# Nanobody mutations against Prophage PssSM-02

The target is Prophage PssSM-02: MEDTPLLVSLLKRMNENQLALGAAIEELSNWVEQRGSTEVAQNIRGALDTLDGNEGFITLALASLAAEGRTKK

The starting nanobody, numbered sequentially rather than by an antibody scheme: QVQLQESGGGLVQAGGSLRLSCAASERTSRMISVGWFRQAPGREREFLAQIRWSTGDPYYAESVKDRTTISRDNAKNTVYLEMNNLNADDTGIYFCAAVYRLSRSRPSIPLYWGQGTQVTVSS

Structure prediction before any mutation:
């Protein structure tokens, strides 16, 4: 089975996209709060908390999978 | 800049227990998750456990879940790993890794590793 390194690379790139989107949304949330829309900013941050939980798990899982993939020959 | 410092390693007798600490250098709400890994000589780094910082929800590798506990102390910005019933196969360098959400607008993977602490299990 030689598809594991490609699959891990794909998942890593998808996670990087999610991290970039989360950071962009957080920046917009801060901008919205500065303009007085505190309730909207709070709602956005609530959604980002869910993403944070998944991001942490995914990032550590990818670190584990990348190490295992490198040993398979 | 985040720095992680592991402590609590050393020489332990077989059948004994270890309690490792991973202290983060920055007090910040951006720490998302912390994991523990280990590496025996000549082997790949092995995942042991991780914890979601905000909730304390743990996740364990199946091979060690029966004898391992991960926990955190919010006030000290520190994560702990306890492992019981140690044997010679548990000898190795133990690393913590932390995931942070950076509030900058550029994409990056916010994963930081500690320097590692040696655990040696003797009979």
């Amino acid at each position: 089975m030689e598809d594991t390194p490609l699959l891990v690379s794909l998942l890593k790139r998808m996670n990087e996209n999610q991290l970039a989107l989360g950071a962009a949304i957080e920046e917009l949330s801060n901008w919205v709060e500065q303009r007085g829309s505190t309730e909207v900013a709070q709602n956005i941050r609530g959604a980002l908390d869910t993403l944070d939980g998944n991001e942490g798990f995914i990032t550590l899982a990818l670190a584990s999978l990348a190490a295992e993939g490198r040993t398979k020959k | 800049q985040v720095q992680l410092q592991e402590s609590g390693g050393g020489l332990v007798q077989a059948g004994g227990s270890l309690r490792l600490s991973c202290a983060a250098s920055e007090r910040t709400s951006r720490m998302i998750s912390v994991g523990w890994f280990r590496q025996a000589p000549g082997r790949e780094r092995e995942f042991l456990a991780q914890i979601r910082w905000s909730t304390g929800d743990p996740y364990y590798a199946e091979s060690v879940k029966d004898r391992t506990t991960i926990s955190r102390d919010n006030a000290k910005n520190t994560v702990y790993l306890e492992m019981n019933n140690l044997n010679a196969d548990d000898t190795g360098i133990y690393f913590c890794a932390a995931v942070y959400r950076l509030s900058r607008s550029r994409p990056s993977i916010p994963l930081y590793w500690g320097q590692g602490t040696q655990v040696t299990v003797s009979s």

All structures here are predicted, and every effect on binding comes from a model's assessment of the interface, with nothing measured.

## The surface around target L60

Trial 1 puts G35N into the starting design, and the variant ranks far lower. G35, in the binder's CDR1, only grazes target L60, and with asparagine there the model cannot place the binder reliably. Glycine has no side chain, so one plausible reading is that there is little room for one here.

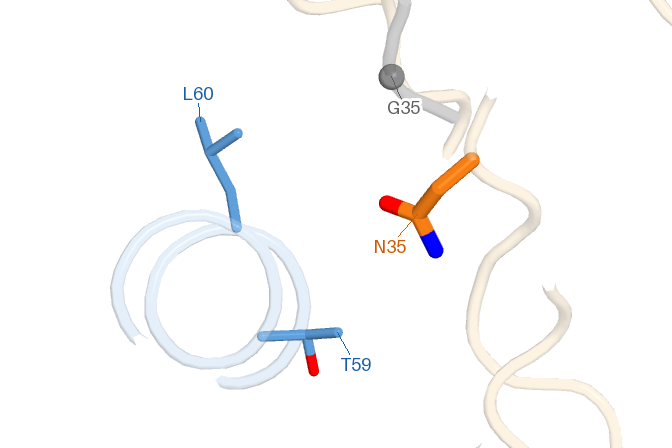
G35N near target T59 and L60, with the old side chain in gray, the new one in orange and target residues in blue. These views use one predicted model apiece and draw its polar contacts as dashes; only those that persist from model to model count as bonds in the text.

Trial 2 pairs V99T with I109L in CDR3, and predicted binding is about the same. Binder V99 rests against target G56, T59 and L60, while the similarly shaped but more polar threonine keeps only T59 and L60. Binder I109 skims target K12, L19 and T59, whereas leucine settles against E55. A loss and a gain may cancel, and neither mutation is kept.

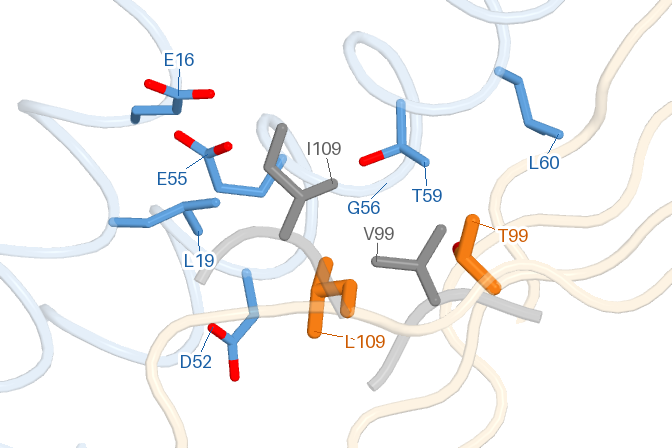
V99T and I109L with target L19, E55, G56, T59 and L60.

Trial 3 tries G35Y, which is far inferior by the score. The glycine's faint contact with target L60 gives way to an uncertain pose. An aromatic ring could in principle suit a leucine, but both tyrosine and the smaller asparagine do badly, which suggests that space or backbone geometry is the constraint.

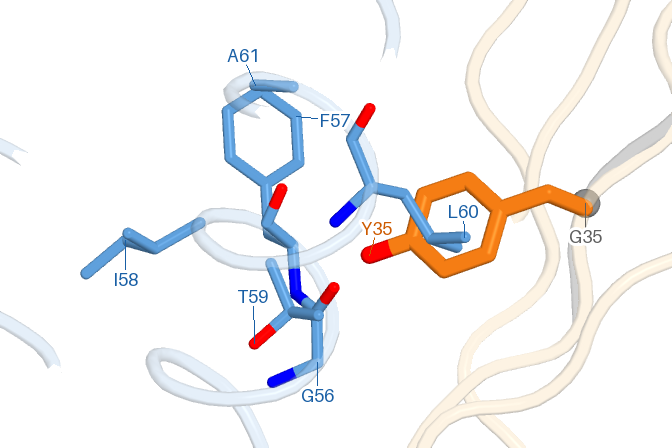
G35Y laid onto the earlier design's pose, with target G56 through A61.

## CDR1 beside target D52 and G56

Trial 4 makes I32H, and it underperforms in silico. Binder I32 lies against target D52, but the histidine variant has no dependable pose. A polar ring may be a poor substitute for an aliphatic side chain here, even next to an acid.

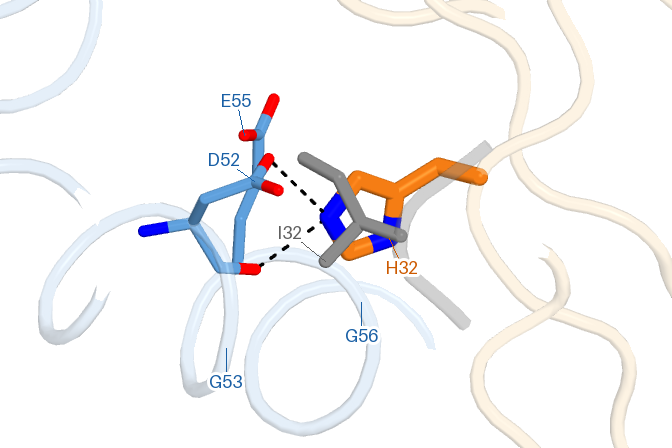
I32H with target D52, G53, E55 and G56.

Trial 5 combines S33R, A97P, R104S and L111A, and the set is predicted to impair binding. Beforehand, binder S33 sits against target G56 and L111 against T59, while A97 and R104 just brush L60 and A23 respectively. Afterwards the placement is uncertain. Arginine could crowd G56, proline could strain the base of CDR3, or alanine could fall short of T59, but the trial cannot separate these causes.

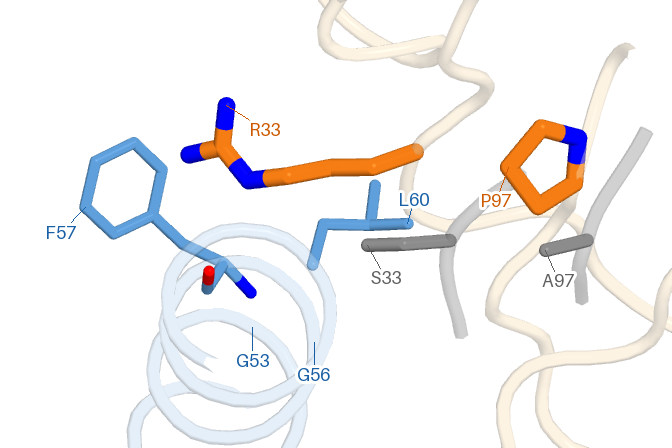
S33R and A97P with target G53, G56, F57 and L60.

Trial 6 introduces I32L and S33A, and predicted binding is stronger. Leucine keeps the contact with target D52 and also reaches E55, probably lying along the carbon portions of these acidic side chains. Alanine meets target G56 as serine did, and a methyl group suits the flat patch that a glycine leaves on a helix.

Elsewhere, binder F47 gains target S64 and binder R104 gains G22 and A23, while binder R52 loses its hydrogen bond to the backbone of target D49. The credit belongs to the pair, and this design becomes the running best.

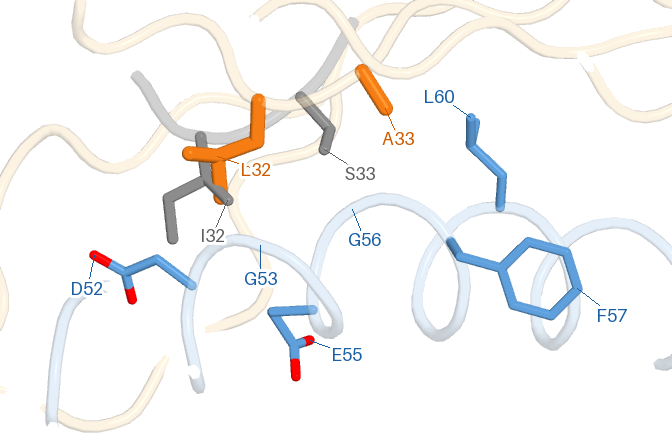
I32L and S33A with target D52, E55, G56 and their neighbors.

## CDR2 and CDR3 across the target helices

Trial 7 tests Q50P in CDR2, and it ranks lower than the running best. Binder Q50 touches both F57 and L60 of the target, but proline reaches only F57. Binder F47 picks up target F57, L60 and A61, while binder R104 loses G22 and L111 loses T59. Proline is short and lacks a backbone NH, so it may disturb the strand and shift the binder in a way the new contacts cannot offset.

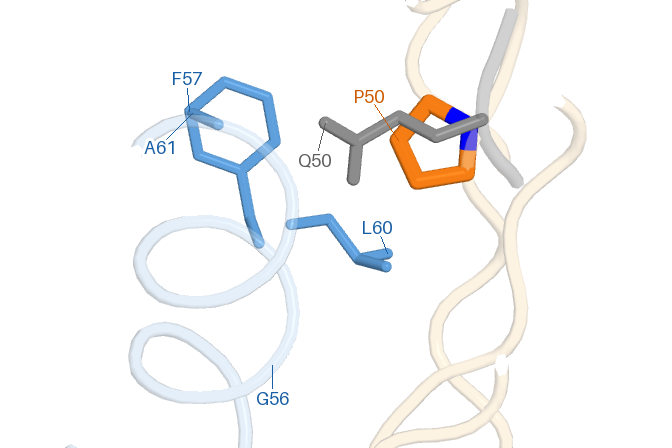
Q50P with target G56, F57, L60 and A61.

Trial 8 makes R104K, and the variant ranks about level. Binder R104 contacts target G22, A23, E26 and L48 and forms salt bridges with E26 and D52, whereas lysine hardly meets E26. Binder L32 also loses target D52, and I109 moves from T59 to E55. However, binder R30 gains salt bridges with target D49 and D52, so another arginine may be compensating at this acidic patch. The running best retains R104.

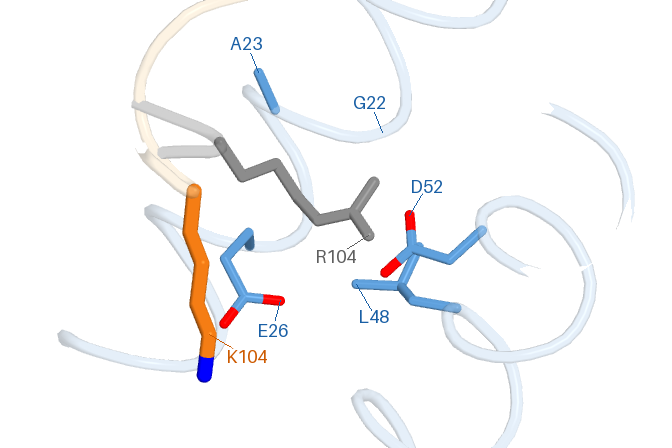
R104K with target G22, A23, E26, L48 and D52.

Trial 9 brings together V34L, A97R, P107V and L111V, and predicted binding is far weaker. In the running best, binder V34 and A97 lightly touch target L60, P107 lies against L19 and A20, and L111 meets T59. The variant cannot be positioned with confidence. A long, charged arginine near L60 is one suspect and the loss of proline's rigidity is another, but no mutation is isolated.

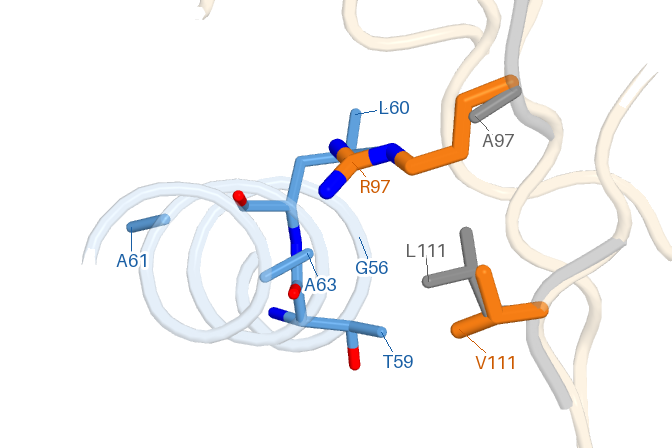
L111V and A97R laid onto the earlier design's pose, with target G56, T59, L60, A61 and A63.

## Binder positions 32 and 33

Trial 10 applies L32N and A33I, and the result is inferior by the score. Binder L32 had covered target D52 and E55, and A33 had met G56, but the model now finds no reliable arrangement. Asparagine gives up leucine's nonpolar surface and isoleucine adds branched bulk against the helix, so either could be responsible.

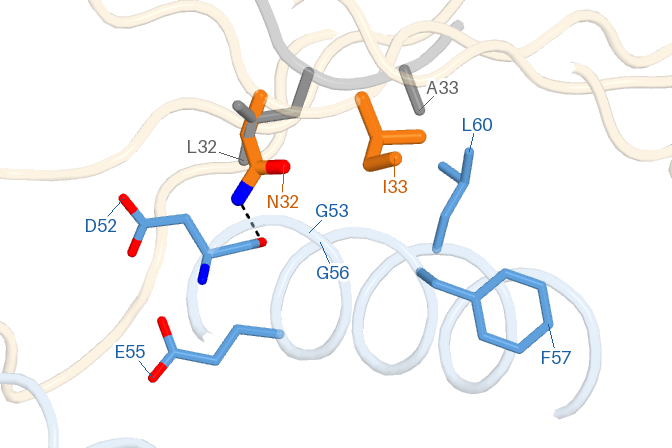
L32N and A33I with target D52, E55, G56 and nearby residues.

Trial 11 tries A33N alone, leaving predicted binding essentially unchanged. Asparagine contacts target G56 just as alanine does, while binder E44 gains target A67 and binder R104 loses G22. Position 33 therefore appears to accept a modest polar side chain as well as a methyl group. The running best keeps alanine.

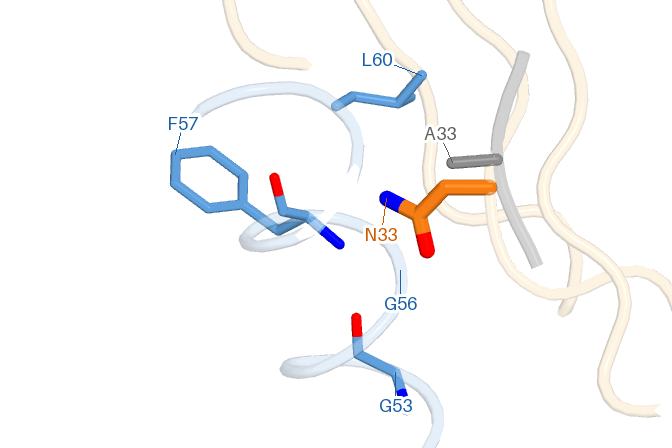
A33N with target G53, G56, F57 and L60.

Trial 12 combines L32Y with A97I, and it underperforms in silico. Tyrosine preserves leucine's contacts with target D52 and E55 and adds a hydrogen bond to D52. Isoleucine presses against target L60, which alanine only grazed, and binder I109 trades target T59 for E55. These contacts look favorable and do not explain the result, a reminder that an added hydrogen bond need not make a better design.

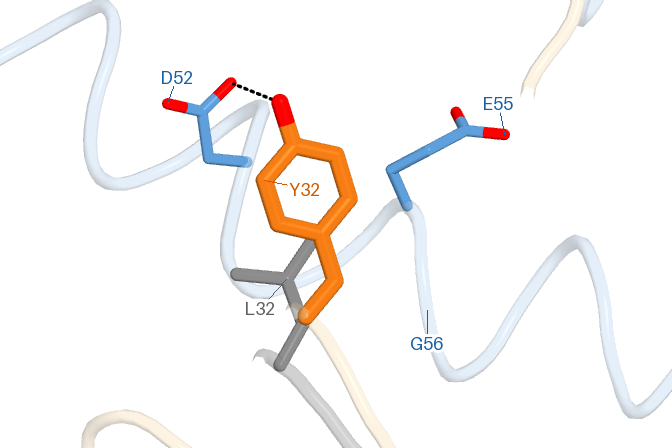
L32Y with target D52, E55 and G56.

Trial 13 pairs L32H with A97I, and this too ranks lower. Leucine's contacts with target D52 and E55 and alanine's slight touch on L60 give way to an unreliable pose. The outcome agrees with histidine's showing in trial 4, although A97I may also contribute.

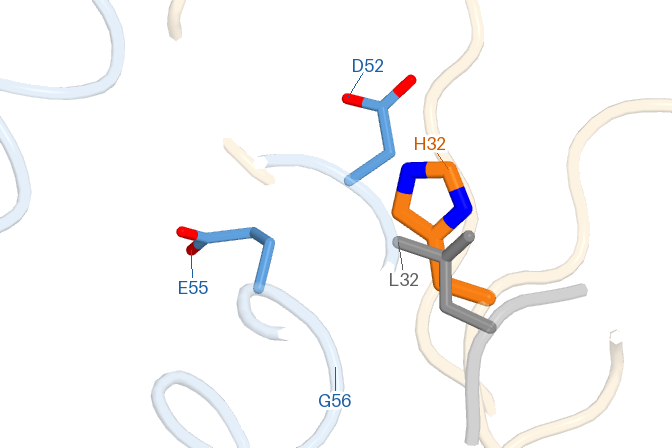
L32H with target D52, E55 and G56.

## CDR3 and the edges of the site

Trial 14 makes R106L, which is predicted to improve binding. Binder R106 has no lasting contact with the target, and leucine only brushes A23. Binder I109 gains target E55, while R104 loses G22 and A23. Replacing an unpaired charge with a nonpolar side chain might help the loop settle, but the contacts offer no clear explanation. R106L joins the running best.

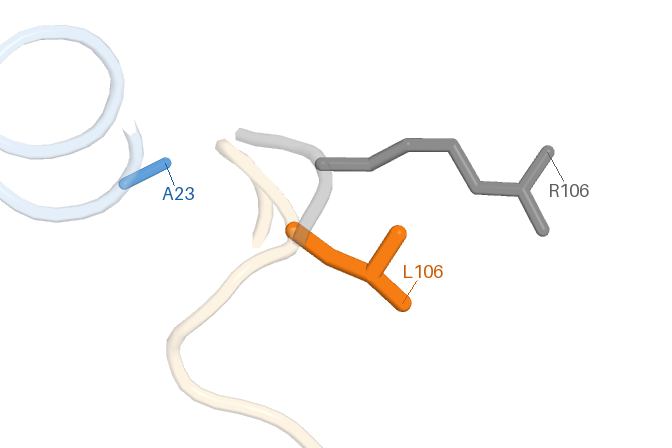
R106L with target A23.

Trial 15 tests I109V, and it outperforms the running best in silico. Both isoleucine and valine contact target L19 and E55, so the contacts do not account for the gain. Valine is one carbon smaller and may fit more easily between the two. The mutation is carried forward.

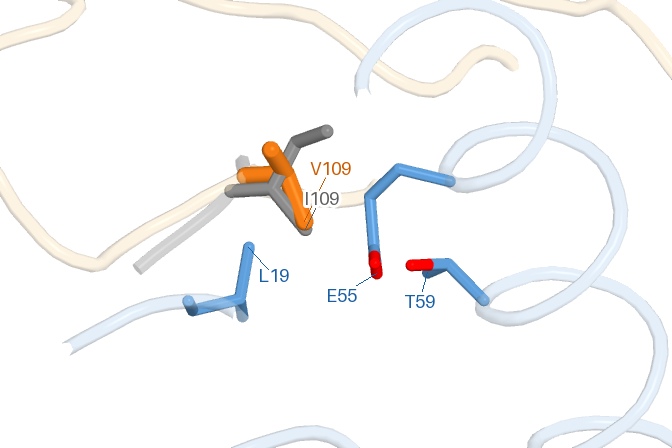
I109V with target L19, E55 and T59.

Trial 16 introduces R30K, T55D, L102P and P110N, and the combination is superior by the score. Binder R30 had salt bridges with target D49 and D52, which lysine does not maintain. Binder positions 55, 102 and 110 make no persistent target contact before or after.

The gains appear at other binder residues. R101 forms a hydrogen bond to the backbone of target L19, R104 gains a salt bridge with E26, and V109 reaches T59, although P107 and V109 both lose L19. Removing one proline and adding another may reshape CDR3, but no single mutation can take the credit. All four enter the running best.

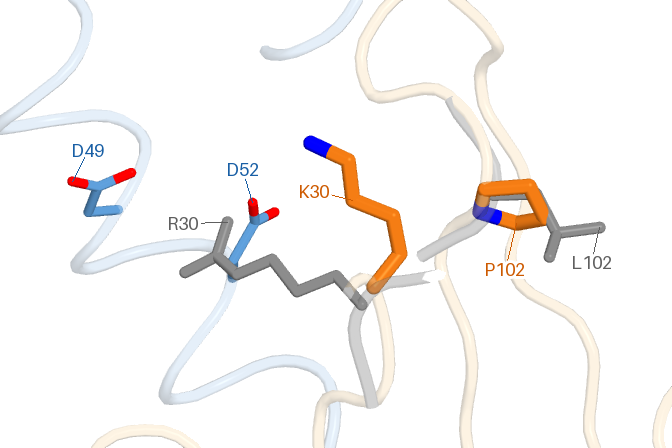
R30K and L102P with target D49 and D52.

Trial 17 makes L32H on its own, and predicted binding is weaker. Histidine still meets target D52 but loses leucine's contact with E55. This direct comparison supports the inference that a flexible aliphatic side chain fits here better than a polar ring.

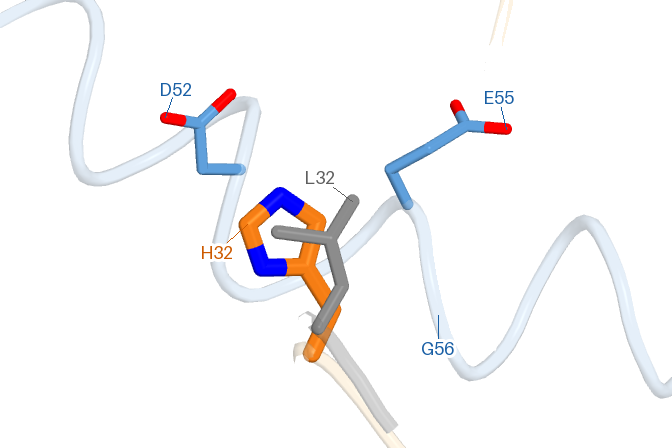
L32H with target D52, E55 and G56.

## The whole interface

The best design overall comes from trial 16. It carries R30K, I32L, S33A, T55D, L102P, R106L, I109V and P110N, ranks far higher than the start, and has a confidently predicted interface.

Its sequence: QVQLQESGGGLVQAGGSLRLSCAASERTSKMLAVGWFRQAPGREREFLAQIRWSDGDPYYAESVKDRTTISRDNAKNTVYLEMNNLNADDTGIYFCAAVYRPSRSLPSVNLYWGQGTQVTVSS

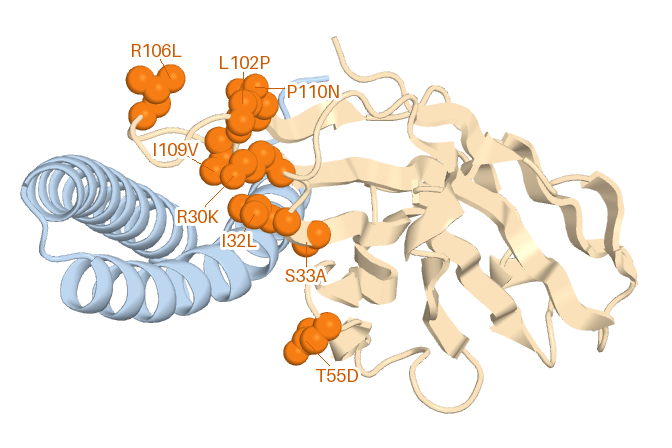
The final complex, with the target in pale blue, the binder in pale orange and side chains that differ from the start as orange spheres.

The predictions favor close, largely nonpolar coverage of the target helix from G56 to S64. Binder A33 and V99 lie over G56, while V99, V109 and L111 meet T59. Binder F37, Q50 and V99 surround L60, and F37 and F47 cover S64. Binder Y59 contacts target F57, whose backbone also forms a hydrogen bond with Q50. Many of these positions were never varied alone, so their importance is inferred from the modelled structure.

At the target's acidic patch, the favored design uses arginines from CDR3. Binder R101 pairs with D52, and R104 pairs with E26, D49 and D52, although lysine at 104 ranked about level when tried. Nearby, binder S105 forms a hydrogen bond with target E27, and P107 rests on A20 and A23.

The predictions also favor glycine at binder position 35, an aliphatic residue such as leucine at 32, a small or modest side chain at 33, leucine over arginine at 106, and valine over isoleucine at 109. They argue against asparagine or tyrosine at 35, histidine at 32 and proline at 50. Replacing binder A97 also looks risky, since every variant that did so ranked lower, though always alongside other mutations.